# A minibinder for a bacterial mycothiol-dependent enzyme

The target is a bacterial mycothiol-dependent enzyme of the maleylpyruvate isomerase family, or possibly one domain of it.

Target sequence: MDDAQLLALTADNRRLFADVLDSLGEGHARDATLCNDWNVRTLAGHMLQPVHVPSWRFLLTAARHRSMARACDVHAARLGDRPLAQIAAELRHPARTGSKPWYIGWAGPFTDSCIHLRDLAEPQGLDATVPLEHWQAALGIIVSPRGRESFVPTPGLLDGLRWEATDTDWVHDPTDEGGDPGPTVSGTSETLAMVMSGRPAYLDRIGGDGAATVRERLGG

Starting binder, 66 residues: MTRQEKRQKLINEIGELLRFLGIFLSKEILDKFVLSLIDFALSFPSDDSASDEEIEDFVADFFARN

Structure prediction before any mutation:
Amino acid sequence: MDDAQLLALTADNRRLFADVLDSLGEGHARDATLCNDWNVRTLAGHMLQPVHVPSWRFLLTAARHRSMARACDVHAARLGDRPLAQIAAELRHPARTGSKPWYIGWAGPFTDSCIHLRDLAEPQGLDATVPLEHWQAALGIIVSPRGRESFVPTPGLLDGLRWEATDTDWVHDPTDEGGDPGPTVSGTSETLAMVMSGRPAYLDRIGGDGAATVRERLGG
Amino acid sequence: MTRQEKRQKLINEIGELLRFLGIFLSKEILDKFVLSLIDFALSFPSDDSASDEEIEDFVADFFARN
């Protein structure tokens, strides 16, 4: 998938995220999301980071606070300090394309935009989700070596397990990487992506002989 | 976590990011870069005081000398 395709899919996801923000309204700004550290306002601010914050500026913030995680919090809070309707408008019509992330490229903002839509929508009981084709592309990114570093926070979560989507023919098999065969974890493409990215809210939706292992690895 | 432990973690993280860009620094130069970046950041009163141009100039000047 080339850069133009990734940017177009990300723009679609950002419009879906903006639609959810508008449906919730300002009164829900302090509600929980699946991002444990972030309420709706902070998560929405984080969604603006790729189009507002140049990479060297992000590193300067990380240096000041001696922490990459703190830099994310700083920028998410700063960008979230505006009306939710304004964040929604900026997500639909960003003033600039943003800076291409250095190590994963536009695949990073794309994958983030898939996961964070469900981080926003799930605690609200909303069905909003990205198209199946977006979940399939995100799965391929997440299981890649660089994608695992970015999107799989639990070390070794994927090890020794076969991951099988129930809504497509997508499979991640440890034998394709020279590993031994292992038990299968099954679920919809959305469910697999959300479990891989460390969201315990989805743990009751996986099946297969490997599901218990995933629940143990995520502390479930 | 101590301030020194946080600094070492940041050095490791920045080193990995630079490696992905094809920028390979010796441990000595990487340590210097991160310490210089911290000093540069702290010379400003807040997170958004430095302009994007000032930041880019700092980075360019550092790599021109090292």
């Amino acid at each position: 998938m080339d850069d133009a395709q990734l940017l177009a899919l990300t723009a679609d996801n950002r419009r879906l995220f903006a639609d959810v923000l508008d449906s919730l309204g300002e009164g829900h700004a302090r509600d929980a999301t699946l991002c444990n550290d972030w309420n709706v306002r902070t998560l929405a601010g984080h969604m603006l980071q790729p189009v507002h914050v140049p990479s060297w500026r992000f590193l300067l913030t990380a240096a000041r606070h001696r922490s990459m995680a703190r830099a994310c919090d700083v920028h998410a809070a700063r960008l979230g300090d505006r009306p939710l309707a304004q964040i929604a408008a900026e997500l639909r019509h960003p003033a600039r394309t943003g800076s291409k992330p250095w190590y994963i490229g536009w695949a990073g903002p794309f994958t983030d935009s898939c996961i964070h839509l469900r981080d926003l929508a799930e605690p609200q009981g909303l069905d909003a989700t990205v198209p199946l084709e977006h979940w399939q592309a995100a799965l391929g990114i997440i299981v890649s070596p660089r994608g695992r570093e970015s999107f799989v926070p639990t070390p070794g979560l994927l090890d020794g397990l076969r991951w099988e989507a129930t809504d497509t023919d997508w499979v991640h098999d440890p034998t394709d990487e020279g590993g031994d065969p292992g038990p299968t974890v099954s679920g919809t493409s959305e469910t697999l992506a959300m479990v891989m990215s460390g969201r315990p809210a989805y743990l009751d939706r996986i099946g297969g002989d490997g599901a218990a292992t995933v629940r143990e690895r995520l502390g479930g | 976590m101590t301030r020194q432990e946080k600094r070492q973690k940041l050095i490791n993280e920045i080193g990995e990011l630079l490696r992905f860009l094809g920028i390979f620094l010796s441990k000595e130069i990487l340590d210097k870069f991160v310490l210089s970046l911290i000093d540069f950041a702290l010379s400003f009163p807040s997170d958004d005081s430095a302009s994007d141009e000032e930041i880019e100039d700092f980075v360019a000047d550092f790599f021109a000398r090292n």

The site centres on a helical stretch of the target, where nonpolar Trp56, Leu59, Leu60 and Ala63 lie among the charged Arg57, Arg64 and Arg66. All structures and binding effects here are computed rather than measured, and they could be mistaken.

Mutations are always in the binder. Each variant is built from the best design so far and compared with it, and only improvements are carried forward.

## Along the target's nonpolar stretch

Binder Val59, in helix 3, rests against target Trp56. Is predicted binding preserved, improved or reduced following Val59Met?

It is roughly preserved, so valine stays. Methionine meets the same tryptophan, suggesting room for a longer, flexible nonpolar side chain.

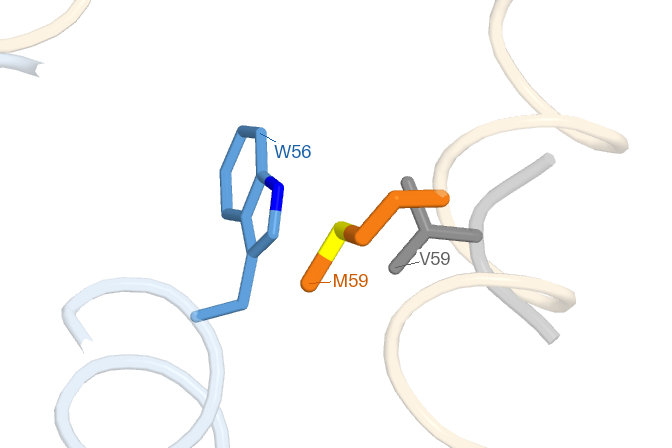
Val59Met beside target Trp56, with the old side chain gray, the new one orange and the target's residues blue. The close-ups each come from a single predicted structure, whose polar contacts are dashed; some don't hold up in repeat predictions, and the text doesn't count them.

Loop residue Phe44 makes a backbone hydrogen bond to target Arg64, while Ile55 in helix 3 contacts target Trp56, Arg57 and Leu60. Should Phe44Asp + Ile55Trp bind less or more avidly?

Less avidly, by prediction. Asp44 keeps the backbone bond, but Trp55 loses target Arg57. Binder Asp48 gains a backbone bond to that arginine, while Asp52 loses its salt bridge to it and Val59 leaves target Trp56. The bulky tryptophan may displace its neighbours, though neither mutation is tested alone.

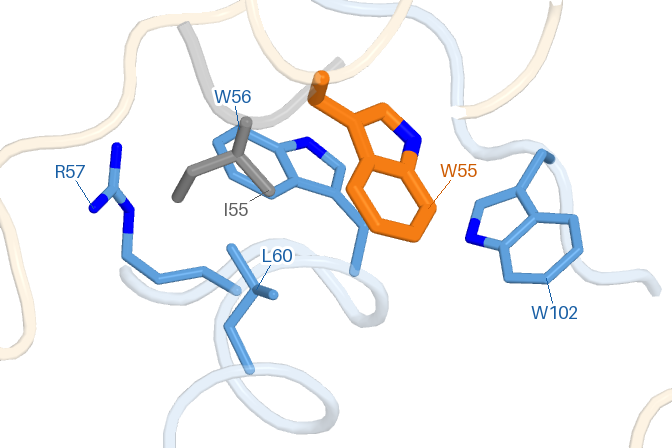
Ile55Trp with target Trp56, Arg57, Leu60 and Trp102.

In helix 2, Phe33 lies against target Trp56 and Ile38 against target Ala63. How does Phe33Ala + Ile38Val affect the computed favourability of binding?

It falls steeply, and no reliable bound structure emerges. Both mutations remove nonpolar surface, which probably leaves the interface underfilled.

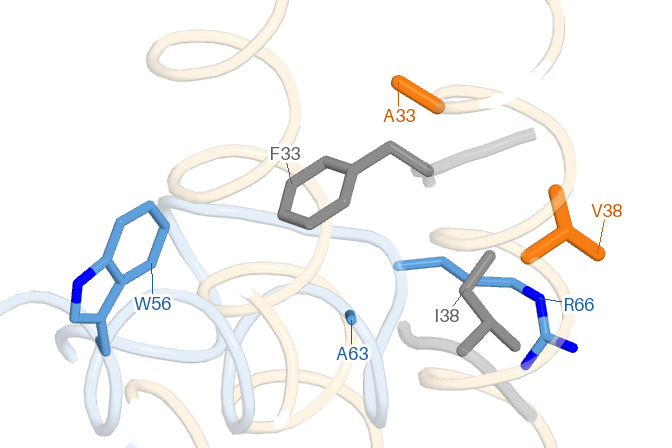
Phe33Ala + Ile38Val overlaid on the earlier pose, with target Trp56, Ala63 and Arg66.

## The face of helix 1

Ile14 touches target Leu59, and Leu21 touches target Trp102. Does Ile14Trp + Leu21Tyr preserve, improve or reduce predicted binding?

It reduces it. Trp14 adds target Ala62 and Ala63, while Tyr21 adds target Tyr103 and Ile104 and hydrogen-bonds to the Tyr103 backbone. Binder Phe20 also reaches Ile104, but Glu13 loses target Met68. The larger rings may gain their contacts at the cost of how well the helix sits.

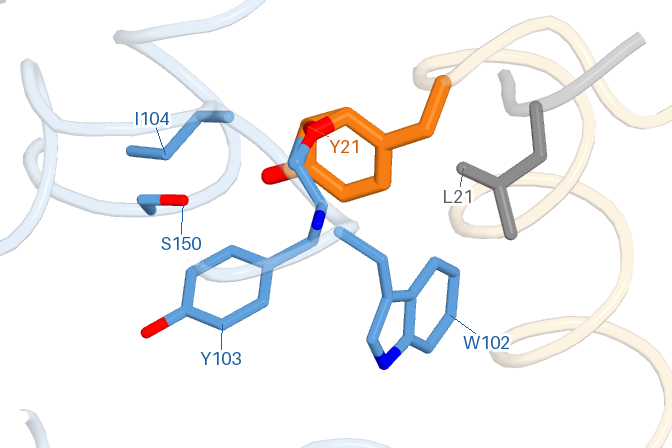
Leu21Tyr with target Trp102, Tyr103, Ile104 and Ser150.

Leu10 leans on target Arg66, three turns from where Leu21 meets target Trp102. Is Leu10Val + Leu21Asn expected to bind less or more avidly?

Far more avidly, by prediction, and it becomes the best design so far. Val10 nestles among target Ala62, Arg66 and Ser67, while Asn21 only grazes target Ile104 and Gly105. Binder Glu16 now meets target Glu149, and Phe20 reaches target Ala107 and Ile141. Smaller side chains may let the helix settle, but the credit belongs to the pair.

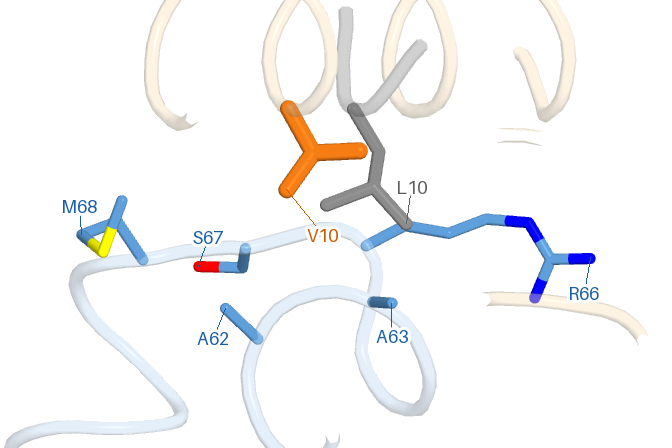
Leu10Val with target Ala62, Ala63, Arg66, Ser67 and Met68.

## The ends of helices 2 and 3

Ala41, in helix 2, sits against target Leu60 and Arg64 and makes a backbone hydrogen bond to the latter. What does Ala41Glu do to the modelled favourability of binding?

It drops sharply, and the binder cannot be placed with confidence. Despite the nearby arginine, the space probably cannot hold a longer, charged side chain.

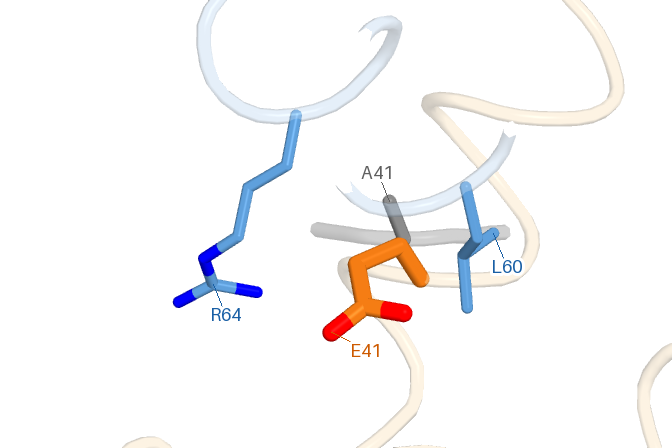
Ala41Glu overlaid on the earlier pose, with target Leu60 and Arg64.

Binder Phe63, in helix 3, merely brushes target Trp56. Is predicted binding preserved, improved or reduced after Phe63Asn?

It is greatly reduced. Asn63 makes no lasting target contact. Over in helix 1, Arg19 loses a salt bridge to target Glu149, and Phe20 loses target Ile141 and Gly147. These distant changes suggest that Phe63 supports the binder's own fold.

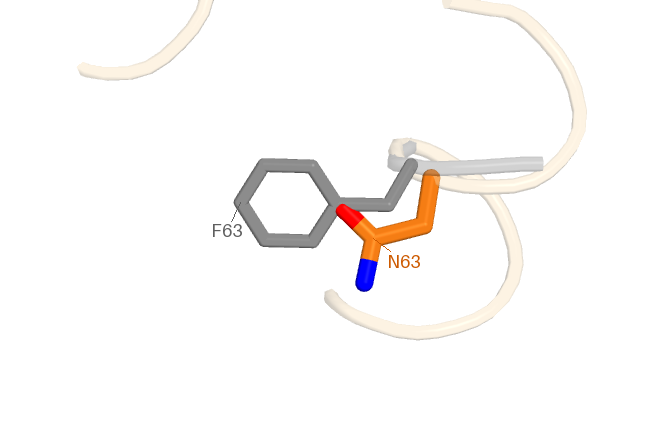
Phe63Asn with the old binder overlaid on the new pose and no target residue near enough to draw.

## Helix 1 and its flanks

In helix 1, Arg3 skims target Arg66, as Asn21 does target Ile104 and Gly105. Would Arg3Phe + Asn21Phe bind less or more avidly?

Less avidly, as modelled. Phe3 lies on target Arg66, and Phe21 on target Tyr103, Ile104 and Gly105. However, binder Glu16 and Arg19 lose target Glu149, and Phe20 loses target Ile141. A ring at position 21 may unseat these neighbours, although Phe3 could contribute.

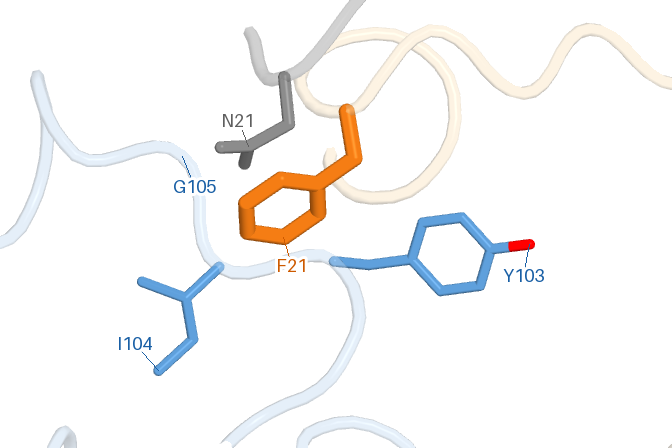
Asn21Phe with target Tyr103, Ile104 and Gly105.

Ile14 contacts target Leu59, and Phe24, in the loop after helix 1, contacts target Arg66's distant counterpart across the site, Arg146. How does the predicted favourability of binding respond to Ile14Phe + Phe24Tyr?

It goes down. Phe14 adds target Ala62, Ala63 and Met68, and Tyr24 hydrogen-bonds to target Arg146, but Val10 loses target Ala62 and Ser67. As with tryptophan, a ring at position 14 may crowd the helix, though neither is tried alone.

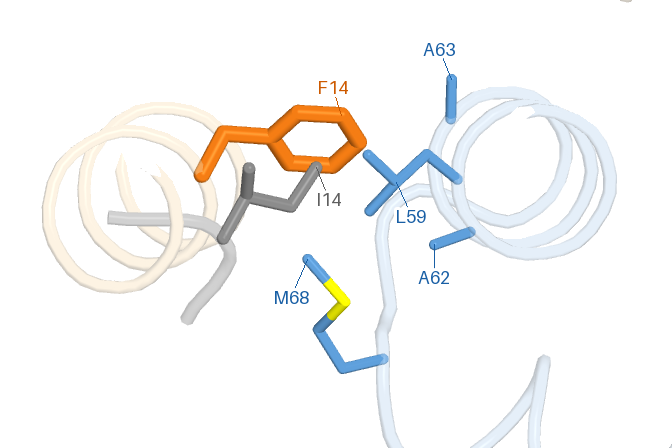
Ile14Phe with target Leu59, Ala62, Ala63 and Met68.

Leu17, in helix 1, fits against target Phe58, Leu59 and Met68. Does Leu17Phe preserve, improve or reduce computed binding?

It improves it, and Phe17 joins Val10 and Asn21 in the best design so far. The ring keeps leucine's partners and adds target Ser55 and Ile104, while binder Ile23 also gains Ile104. This largely nonpolar patch seems to have room that leucine leaves unfilled.

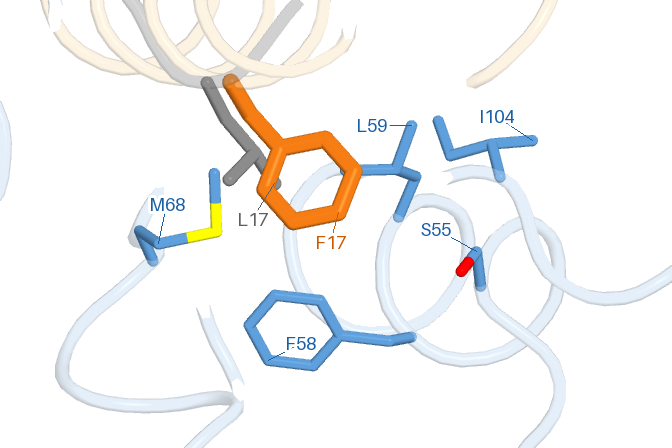
Leu17Phe with target Ser55, Phe58, Leu59, Met68 and Ile104.

In this design Arg3, early in helix 1, has no persistent target contact. Should Arg3Glu bind less or more avidly?

About equally avidly, by prediction, so arginine stays. Glu3 forms a salt bridge with target Arg66, while binder Asp52 loses one with target Arg96. The changes may offset each other.

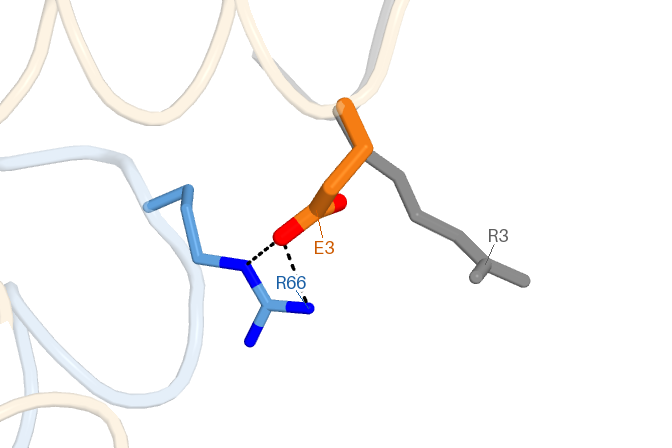
Arg3Glu with target Arg66.

## Helices 2 and 3 and the loop between them

Loop residue Asp48 lightly touches target Arg57. How is the computed favourability of binding affected by Asp48Arg?

It is essentially unaffected, and aspartate stays. Arg48 finds no stable target partner. Binder Pro45 loses its backbone bond to target Arg64, and Asp47 loses its salt bridge to that arginine and its hydrogen bond to target His65. These polar links may add little, perhaps because water competes for them.

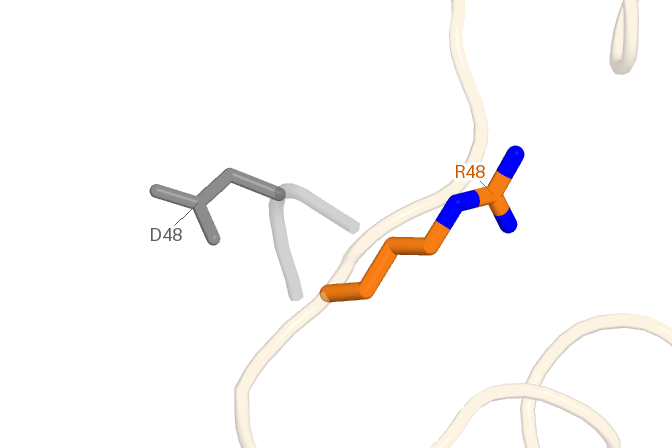
Asp48Arg with the old binder overlaid on the new pose and no target residue close enough to show.

In helix 2, Leu37 contacts target Leu59, Leu60 and Ala63, while Ala41 abuts target Leu60 and Arg64. Is predicted binding preserved, improved or reduced following Leu37Phe + Ala41Val?

It is severely reduced, with no dependable model of the complex. Both replacements are nonpolar but larger, so crowding is a likely cause.

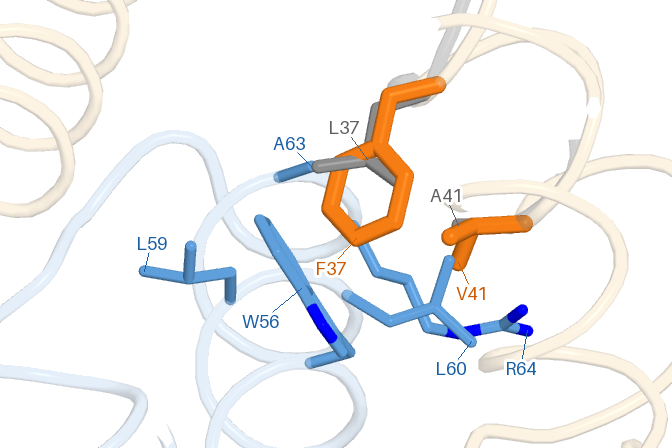
Leu37Phe + Ala41Val overlaid on the earlier pose, with target Trp56, Leu59, Leu60, Ala63 and Arg64.

Asp48 grazes target Arg57, while Asp52 in helix 3 touches target Pro54 and forms salt bridges with target Arg57 and Arg96. Would Asp48Leu + Asp52Leu bind less or more avidly?

Far less avidly, by prediction, and its placement is uncertain. Leucine cannot pair with arginine's charge. Since position 48 tolerates a charge reversal, losing Asp52 is the likelier cause, though this is not isolated.

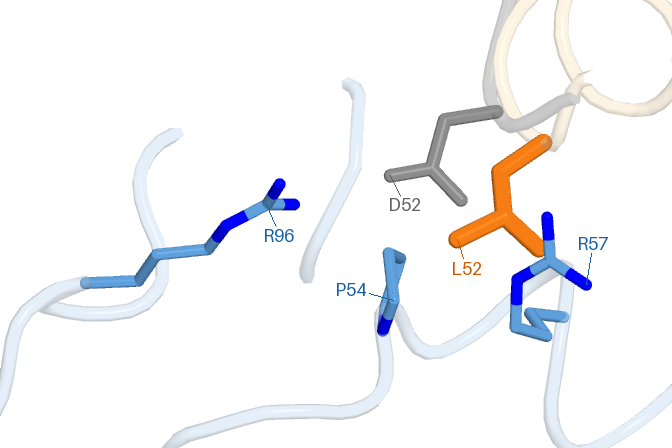
Asp52Leu overlaid on the earlier pose, with target Pro54, Arg57 and Arg96.

Leu37 covers target Leu59, Leu60 and Ala63, and binder Val59 meets target Trp56. What happens to the modelled favourability of binding with Leu37Glu + Val59Leu?

It plunges, leaving no trustworthy bound arrangement. Position 59 accepts methionine, so suspicion falls mainly on pressing the charge of Glu37 against a nonpolar surface.

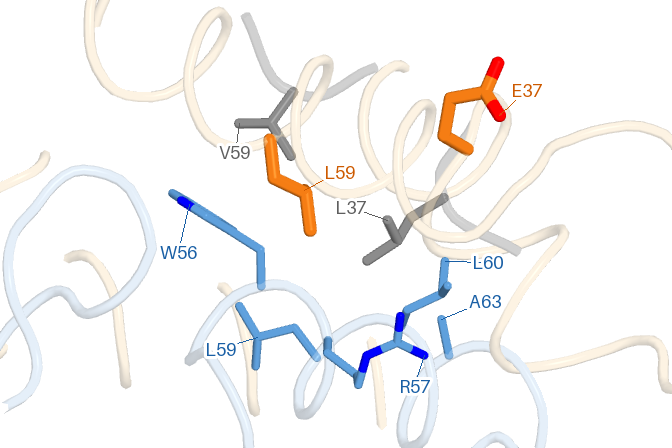
Leu37Glu + Val59Leu overlaid on the earlier pose, with target Trp56, Arg57, Leu59, Leu60 and Ala63.

Loop residue Ser46 just reaches target Arg64. Is Ser46Tyr expected to bind less or more avidly?

About equally avidly, as computed, so serine stays. Tyrosine also only brushes that arginine, although binder Asp48 gains a salt bridge to target Arg57. Position 46 is probably too peripheral to matter much.

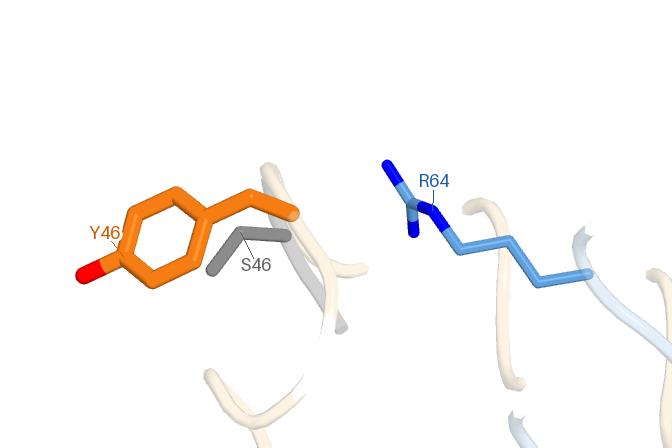
Ser46Tyr with target Arg64.

## The whole interface

The best design overall carries Leu10Val + Leu17Phe + Leu21Asn. It is predicted to bind far better than the start, with a confidently modelled interface.

Final sequence: MTRQEKRQKVINEIGEFLRFNGIFLSKEILDKFVLSLIDFALSFPSDDSASDEEIEDFVADFFARN

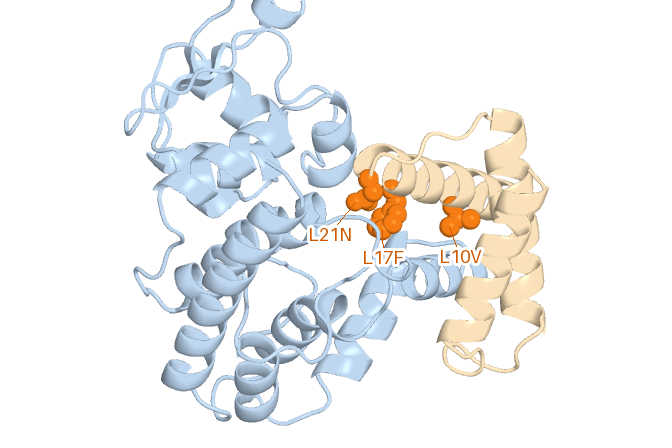
The final complex, with the target pale blue, the binder pale orange and side chains that differ from the start as orange spheres.

The predictions favor a closely fitted nonpolar face. Binder Phe17 fills the patch around target Phe58, Leu59 and Met68, and Phe20 reaches toward target Ile141. Binder Phe33, Leu37, Ile38, Ile55 and Val59 cover the target's stretch from Trp56 to Ala63. Modest side chains are preferred beside these: Val10 and Asn21 as a pair, isoleucine at 14 and alanine at 41. An acidic residue at 52 appears to suit target Arg57 and Arg96, and binder Phe63 is worth keeping despite its slight contact.

The predictions disfavor charge or extra bulk at 37 and 41, rings at 14, 21 and 55, and trimming 33 and 38 together, though most of that evidence comes from paired mutations. New contacts look useful mainly when the rest of the interface stays seated.